Researcher: The target is the molybdate transport system regulatory protein from Carboxydocella, possibly just one domain of it.

Target sequence: MEVRWKAWLVYDDKAVGGSGLCALLKAIQQYGSLNQAAQKLGISYRQAWGRLRKAEAVLQRELVYKQTGGENGGGMSLTGDGERLLLFFEQMTAEINAVVSYWQQRKPF

Starting antibody Fv, with heavy (H:) and light (L:) chains each numbered sequentially: VH: QVQLQESGPGLVAPSQSLSITCTVSGFSLTDNPVNWVRQPPGKGLEWLGMILNLGFTNYNSALKSRLSISKDNSKSQVFLKMNSLHTDDTARYYCARSIFFSSDYWGQGTTLTVSS VL: DIVLTQSPASLSASVGETVTITCRASGNIDADLAWYQQKQGKSPQLLVYYARKLKDGVPSRFSGSGSGTQYSLKINSLQPDDFGSYYCQHADYQTSTFGGGTKLEIK

Modeller: All structures and binding effects here are computed predictions, not measurements.

Researcher: Does L:Y49->R hurt binding?

Modeller: Yes, predicted binding falls sharply. This framework tyrosine only grazes target Q29 and E83, and with arginine the antibody has no reliable placement. Such light contacts don't explain the loss, though the ring may support the neighbouring loops.

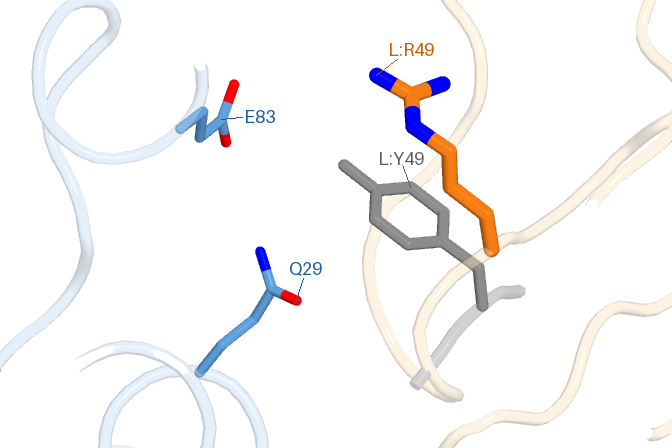
L:Y49->R beside target Q29 and E83, with the old side chain gray, the new one orange and target residues blue. Only one of the repeated predictions is pictured each time, with dashes for its possible hydrogen bonds; only those that persist from model to model count as bonds in the text.

Researcher: Are L:A31->R and L:D32->V tolerated together?

Modeller: No, much of the predicted affinity is lost. In CDR-L1, L:A31 rests against target Q30 and L:D32 forms a salt bridge with target K26. The variant has no dependable pose. Valine cannot pair with lysine, and arginine adds bulk and positive charge nearby, so either could be responsible.

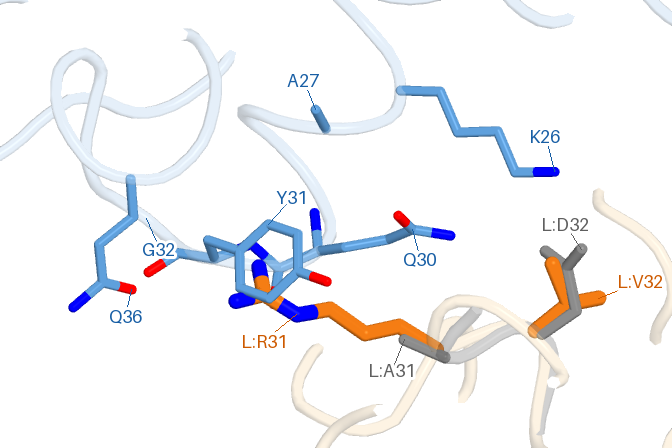
L:A31->R and L:D32->V laid onto the earlier pose, with target K26, A27, Q30, Y31, G32 and Q36.

Researcher: Does the antibody attach better after L:Y93->L?

Modeller: No, it is predicted to attach far less well. The CDR-L3 tyrosine lies against target E90, T93 and A94, while the leucine variant cannot be placed with confidence. A purely hydrophobic side chain may suit this partly polar patch poorly.

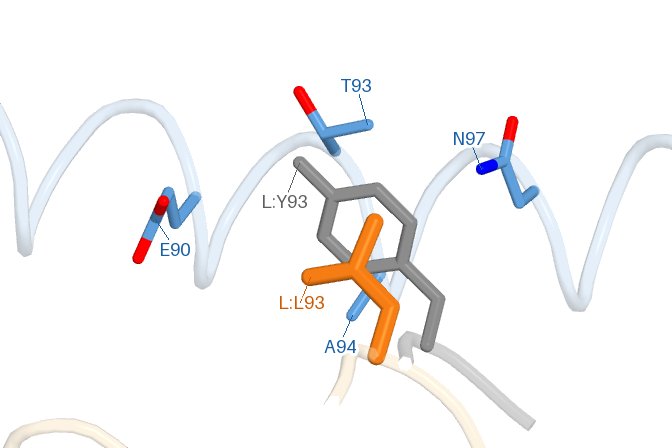
L:Y93->L with target E90, T93, A94 and N97.

Researcher: Does L:Y93->E weaken binding?

Modeller: No, modelled binding is essentially unchanged, so the starting design remains the incumbent. Glutamate gives up target E90 and T93, keeps A94 and hydrogen-bonds to N97. H:F101 also shifts from target E90 to A94. The new bond plausibly offsets the lost ring packing.

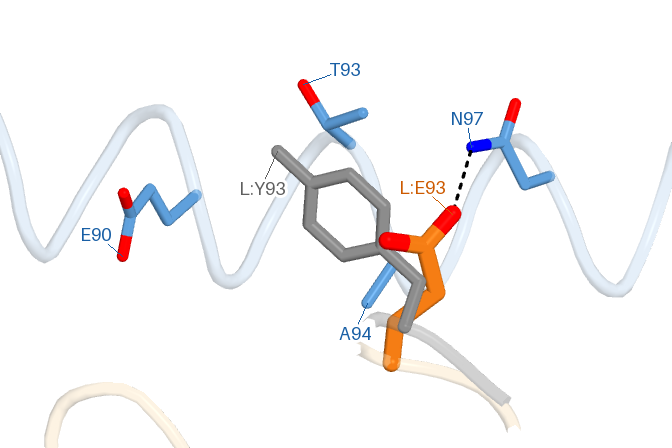
L:Y93->E with target E90, T93, A94 and N97.

Researcher: Is L:Y93->D tolerated without loss of affinity?

Modeller: Yes, predicted affinity even improves, making this the incumbent. Like glutamate, aspartate touches target A94 and hydrogen-bonds to N97. H:F101 makes the same shift, and L:Y50 loses target L86. The contacts don't explain aspartate's advantage, but a shorter side chain may give up less freedom in forming that bond.

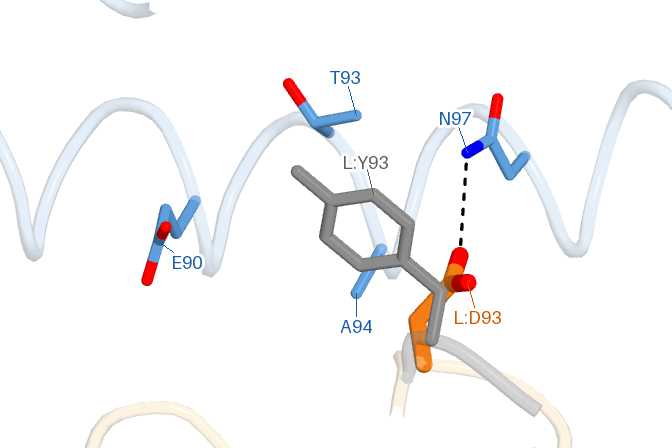
L:Y93->D with target E90, T93, A94 and N97.

Researcher: With that in place, does L:A51->V make it attach better?

Modeller: Yes, it is expected to attach better, and the valine is carried forward. The CDR-L2 alanine has no lasting target contact, whereas valine reaches Q30, probably filling spare room. L:Y50 leaves target Q30 and regains L86, H:F101 regains target E90, and L:A31 meets target K26.

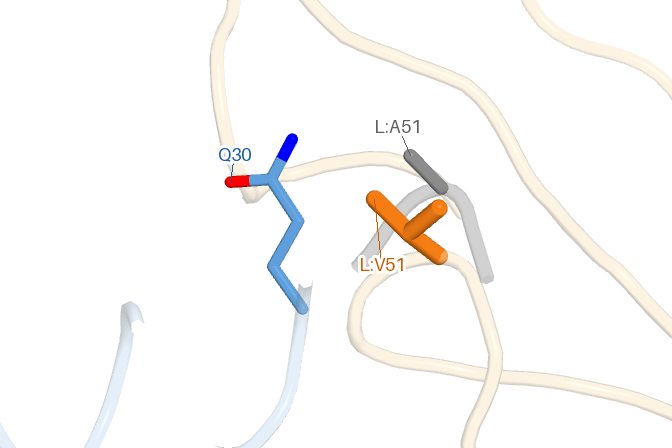
L:A51->V with target Q30.

Researcher: Does L:Y50->N hurt binding?

Modeller: Yes, predicted binding is weaker, so the incumbent stays. This CDR-L2 tyrosine lies across target K26, Q29 and L86 and hydrogen-bonds to E90. Asparagine reaches only Q29, with packing and a hydrogen bond, which in these surroundings seems too little to replace the ring.

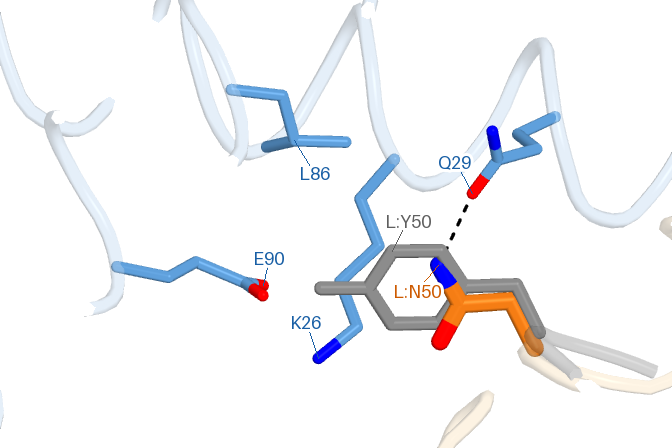
L:Y50->N with target K26, Q29, L86 and E90.

Researcher: Is affinity preserved when L:D32->N and L:Y50->N come together?

Modeller: Yes, and predicted affinity rises greatly, so both enter the incumbent. L:N32 replaces the salt bridge to target K26 with a hydrogen bond. L:N50 gives up the tyrosine's contacts with target L86 and E90, but hydrogen-bonds to Q29 and the K26 backbone and sits against K26 and Q30. L:R52 gains a hydrogen bond to target Q30, L:Y49 settles against target Q29 and H:F100 against target E83. L:A31 loses its contacts, and H:F101 leaves target A94.

Researcher: How does that square with the previous step?

Modeller: The effect of L:N50 depends on its neighbour. Amides both donate and accept hydrogen bonds, and two together may let these loops fit the polar helix more closely. There is no variant with L:D32->N alone, so its separate worth is unknown.

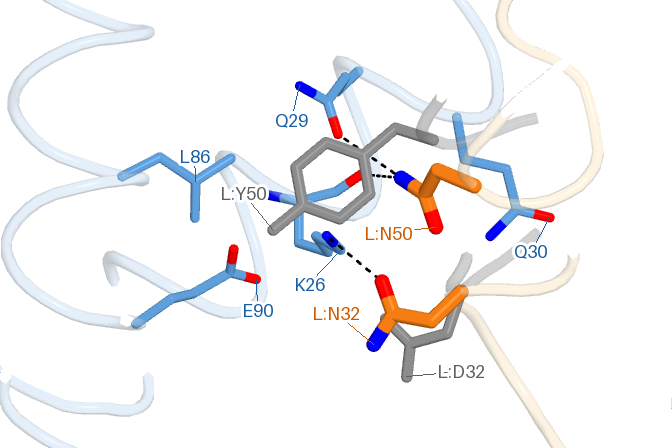
L:D32->N and L:Y50->N with target K26, Q29, Q30, L86 and E90.

Researcher: Does it attach better after H:N53->I?

Modeller: No, about as before in the prediction, and the asparagine stays. This CDR-H2 residue trades a hydrogen bond to target Q91 for packing against it, apparently an even exchange. Its backbone bond to target E95 survives.

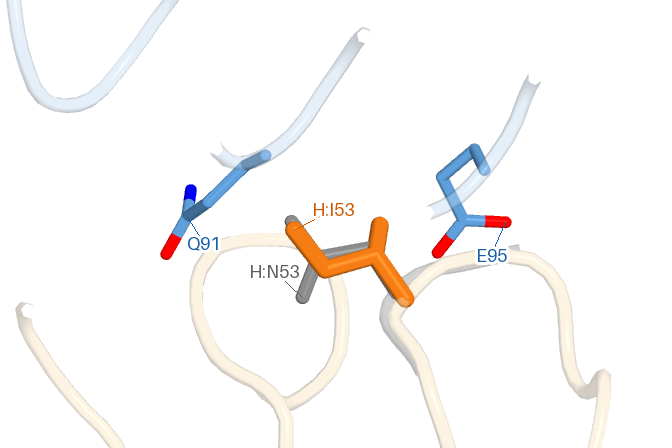
H:N53->I with target Q91 and E95.

Researcher: Do H:F101->H and H:S102->A, both in CDR-H3, harm binding?

Modeller: Yes, computed binding is far weaker. H:F101 lies against target E90, whereas histidine hydrogen-bonds to K26 and E90. Neither residue at H:102 holds a target contact. H:F100 gains target E90 and A94, and L:A31 regains target Q30, but H:D31 and H:N53 lose their bonds to target Q91, and H:L52 leaves target A94. The new hydrogen bonds seem to come at the cost of the heavy chain's wider fit.

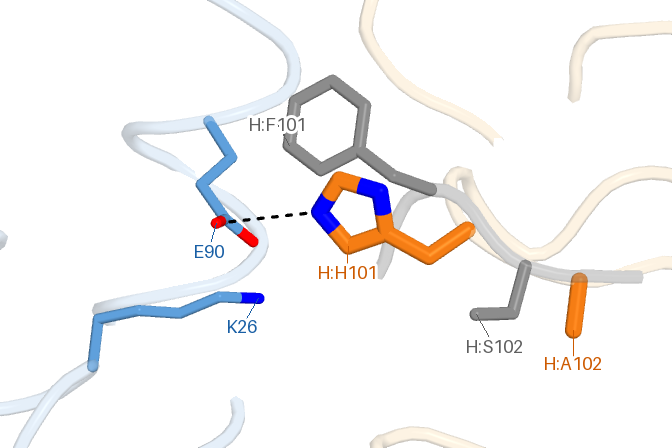
H:F101->H and H:S102->A with target K26 and E90.

Researcher: Is H:S102->A tolerated alone?

Modeller: Yes, with predicted affinity about the same, and the incumbent is unchanged. Neither serine nor alanine engages the target steadily. That points to the histidine, alone or in combination, as the trouble in the previous step.

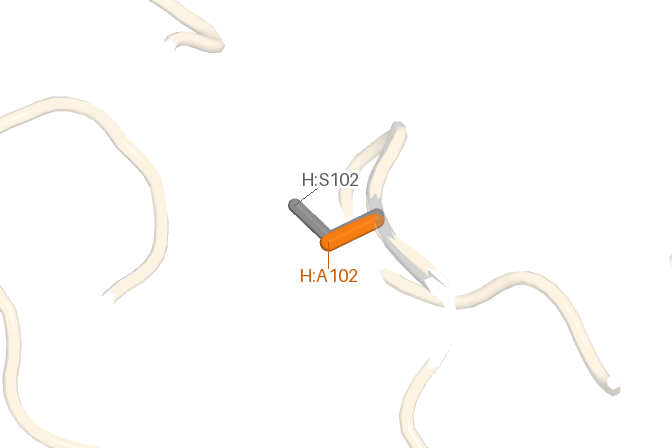
H:S102->A, with no target residue close enough to draw.

Researcher: Do H:N53->I and H:F101->H together improve attachment?

Modeller: No, modelled attachment is poorer. Isoleucine again lies against target Q91 and keeps the backbone bond to E95, while histidine only brushes K26 and E90. L:A31 and L:N50 gain some packing, but H:D31 loses its bond to target Q91, L:N50 its bond to the target K26 backbone, and L:Y49 its contact with target Q29. Since isoleucine alone is neutral, histidine is the likelier cause.

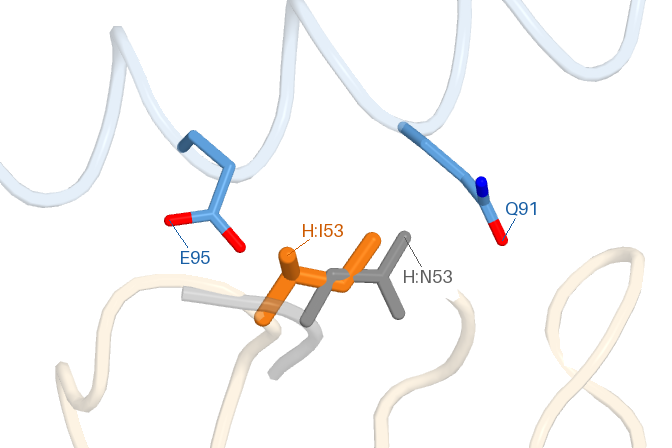
H:N53->I with target Q91 and E95.

Researcher: Does pairing H:N53->I with H:S98->A hurt binding?

Modeller: Yes, predicted binding declines. Isoleucine makes the same trade as before. In CDR-H3, H:S98 has no stable target contact, and alanine just skims Q91. H:L52 loses target A94, L:Y49 loses target Q29, and L:R52 loses its bond to target Q30. The serine hydroxyl may help shape the loop, though this substitution is seen only in the pair.

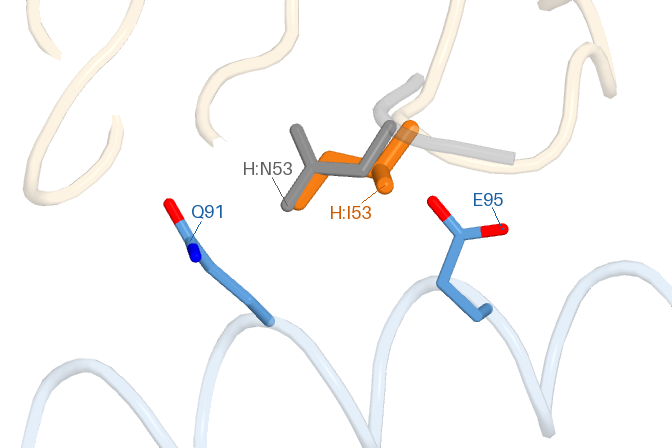
H:N53->I with target Q91 and E95.

Researcher: Is H:F101->P tolerated?

Modeller: No, predicted affinity drops steeply. Proline gives up the packing on target E90 and makes no lasting contact. H:F100 moves onto target E90 and A94, and L:A31 meets target K26, but H:D31, H:L52 and H:I99 lose target Q91, A94 and L87 respectively. Taken with the histidine variants, this suggests that the nonpolar aromatic ring helps seat the heavy-chain loops.

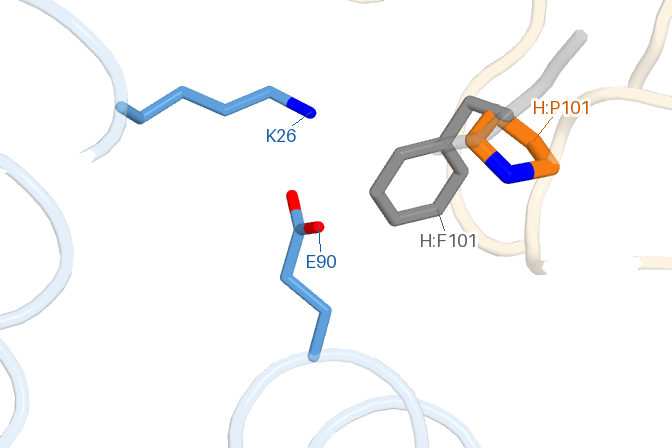
H:F101->P with target K26 and E90.

Researcher: Does it attach better after H:D31->N?

Modeller: No, predicted attachment is much the same, and the aspartate stays. This CDR-H1 residue bonds to target Q91 through its backbone either way, which probably explains why the charge matters little.

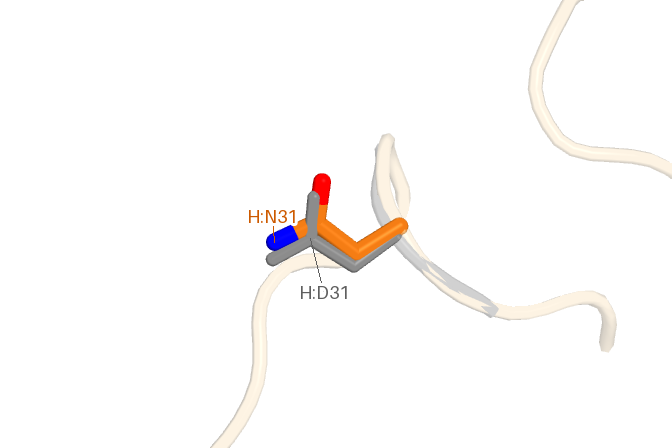
H:D31->N, with no target residue close enough to draw.

Researcher: Which design is best overall?

Modeller: The incumbent from step eight, carrying L:D32->N, L:Y50->N, L:A51->V and L:Y93->D. Its modelled interface is confident, and it is predicted to bind far better than the start.

Final sequence: VH: QVQLQESGPGLVAPSQSLSITCTVSGFSLTDNPVNWVRQPPGKGLEWLGMILNLGFTNYNSALKSRLSISKDNSKSQVFLKMNSLHTDDTARYYCARSIFFSSDYWGQGTTLTVSS VL: DIVLTQSPASLSASVGETVTITCRASGNIDANLAWYQQKQGKSPQLLVYNVRKLKDGVPSRFSGSGSGTQYSLKINSLQPDDFGSYYCQHADDQTSTFGGGTKLEIK

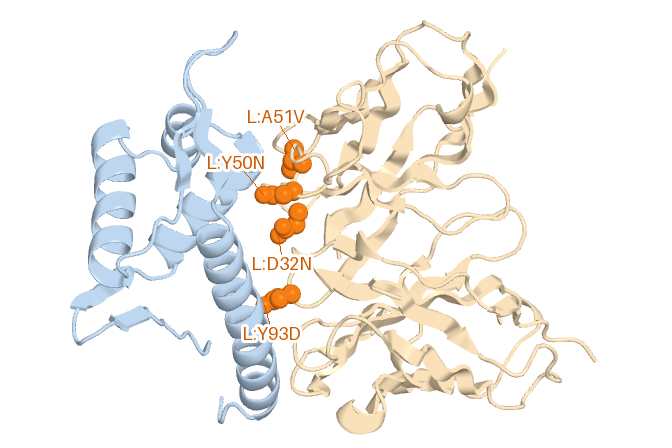
The whole final complex, with the target pale blue, the binder pale orange and side chains that differ from the start as orange spheres.

Researcher: What does this target want from a binder?

Modeller: Around target K26, Q29 and Q30, the predictions favor amides at L:32 and L:50 together, with valine at L:51. Nearby, L:D30 pairs with target K40, L:R52 meets target Q30 and Y31, and L:Y49 touches target Q29. At L:93 they favor a short acidic side chain that hydrogen-bonds to target N97.

Along the target helix from E83 to V99, the modelled interface rests on hydrophobic side chains: H:I99, H:F100 and H:F101 against E83, L86, L87 and E90, and H:L52, H:L54 and H:F56 against A94, E95, A98 and V99. Only H:F101 is varied among these. The backbones of H:31, H:53 and H:54 add bonds to target Q91 and E95, and single substitutions at H:31, H:53 and H:102 make little difference.

The predictions argue against arginine at L:49, leucine at L:93, histidine or proline at H:101, and asparagine at L:50 while L:D32 remains. They also disfavor pairing L:R31 with L:V32, or H:I53 with H:A98.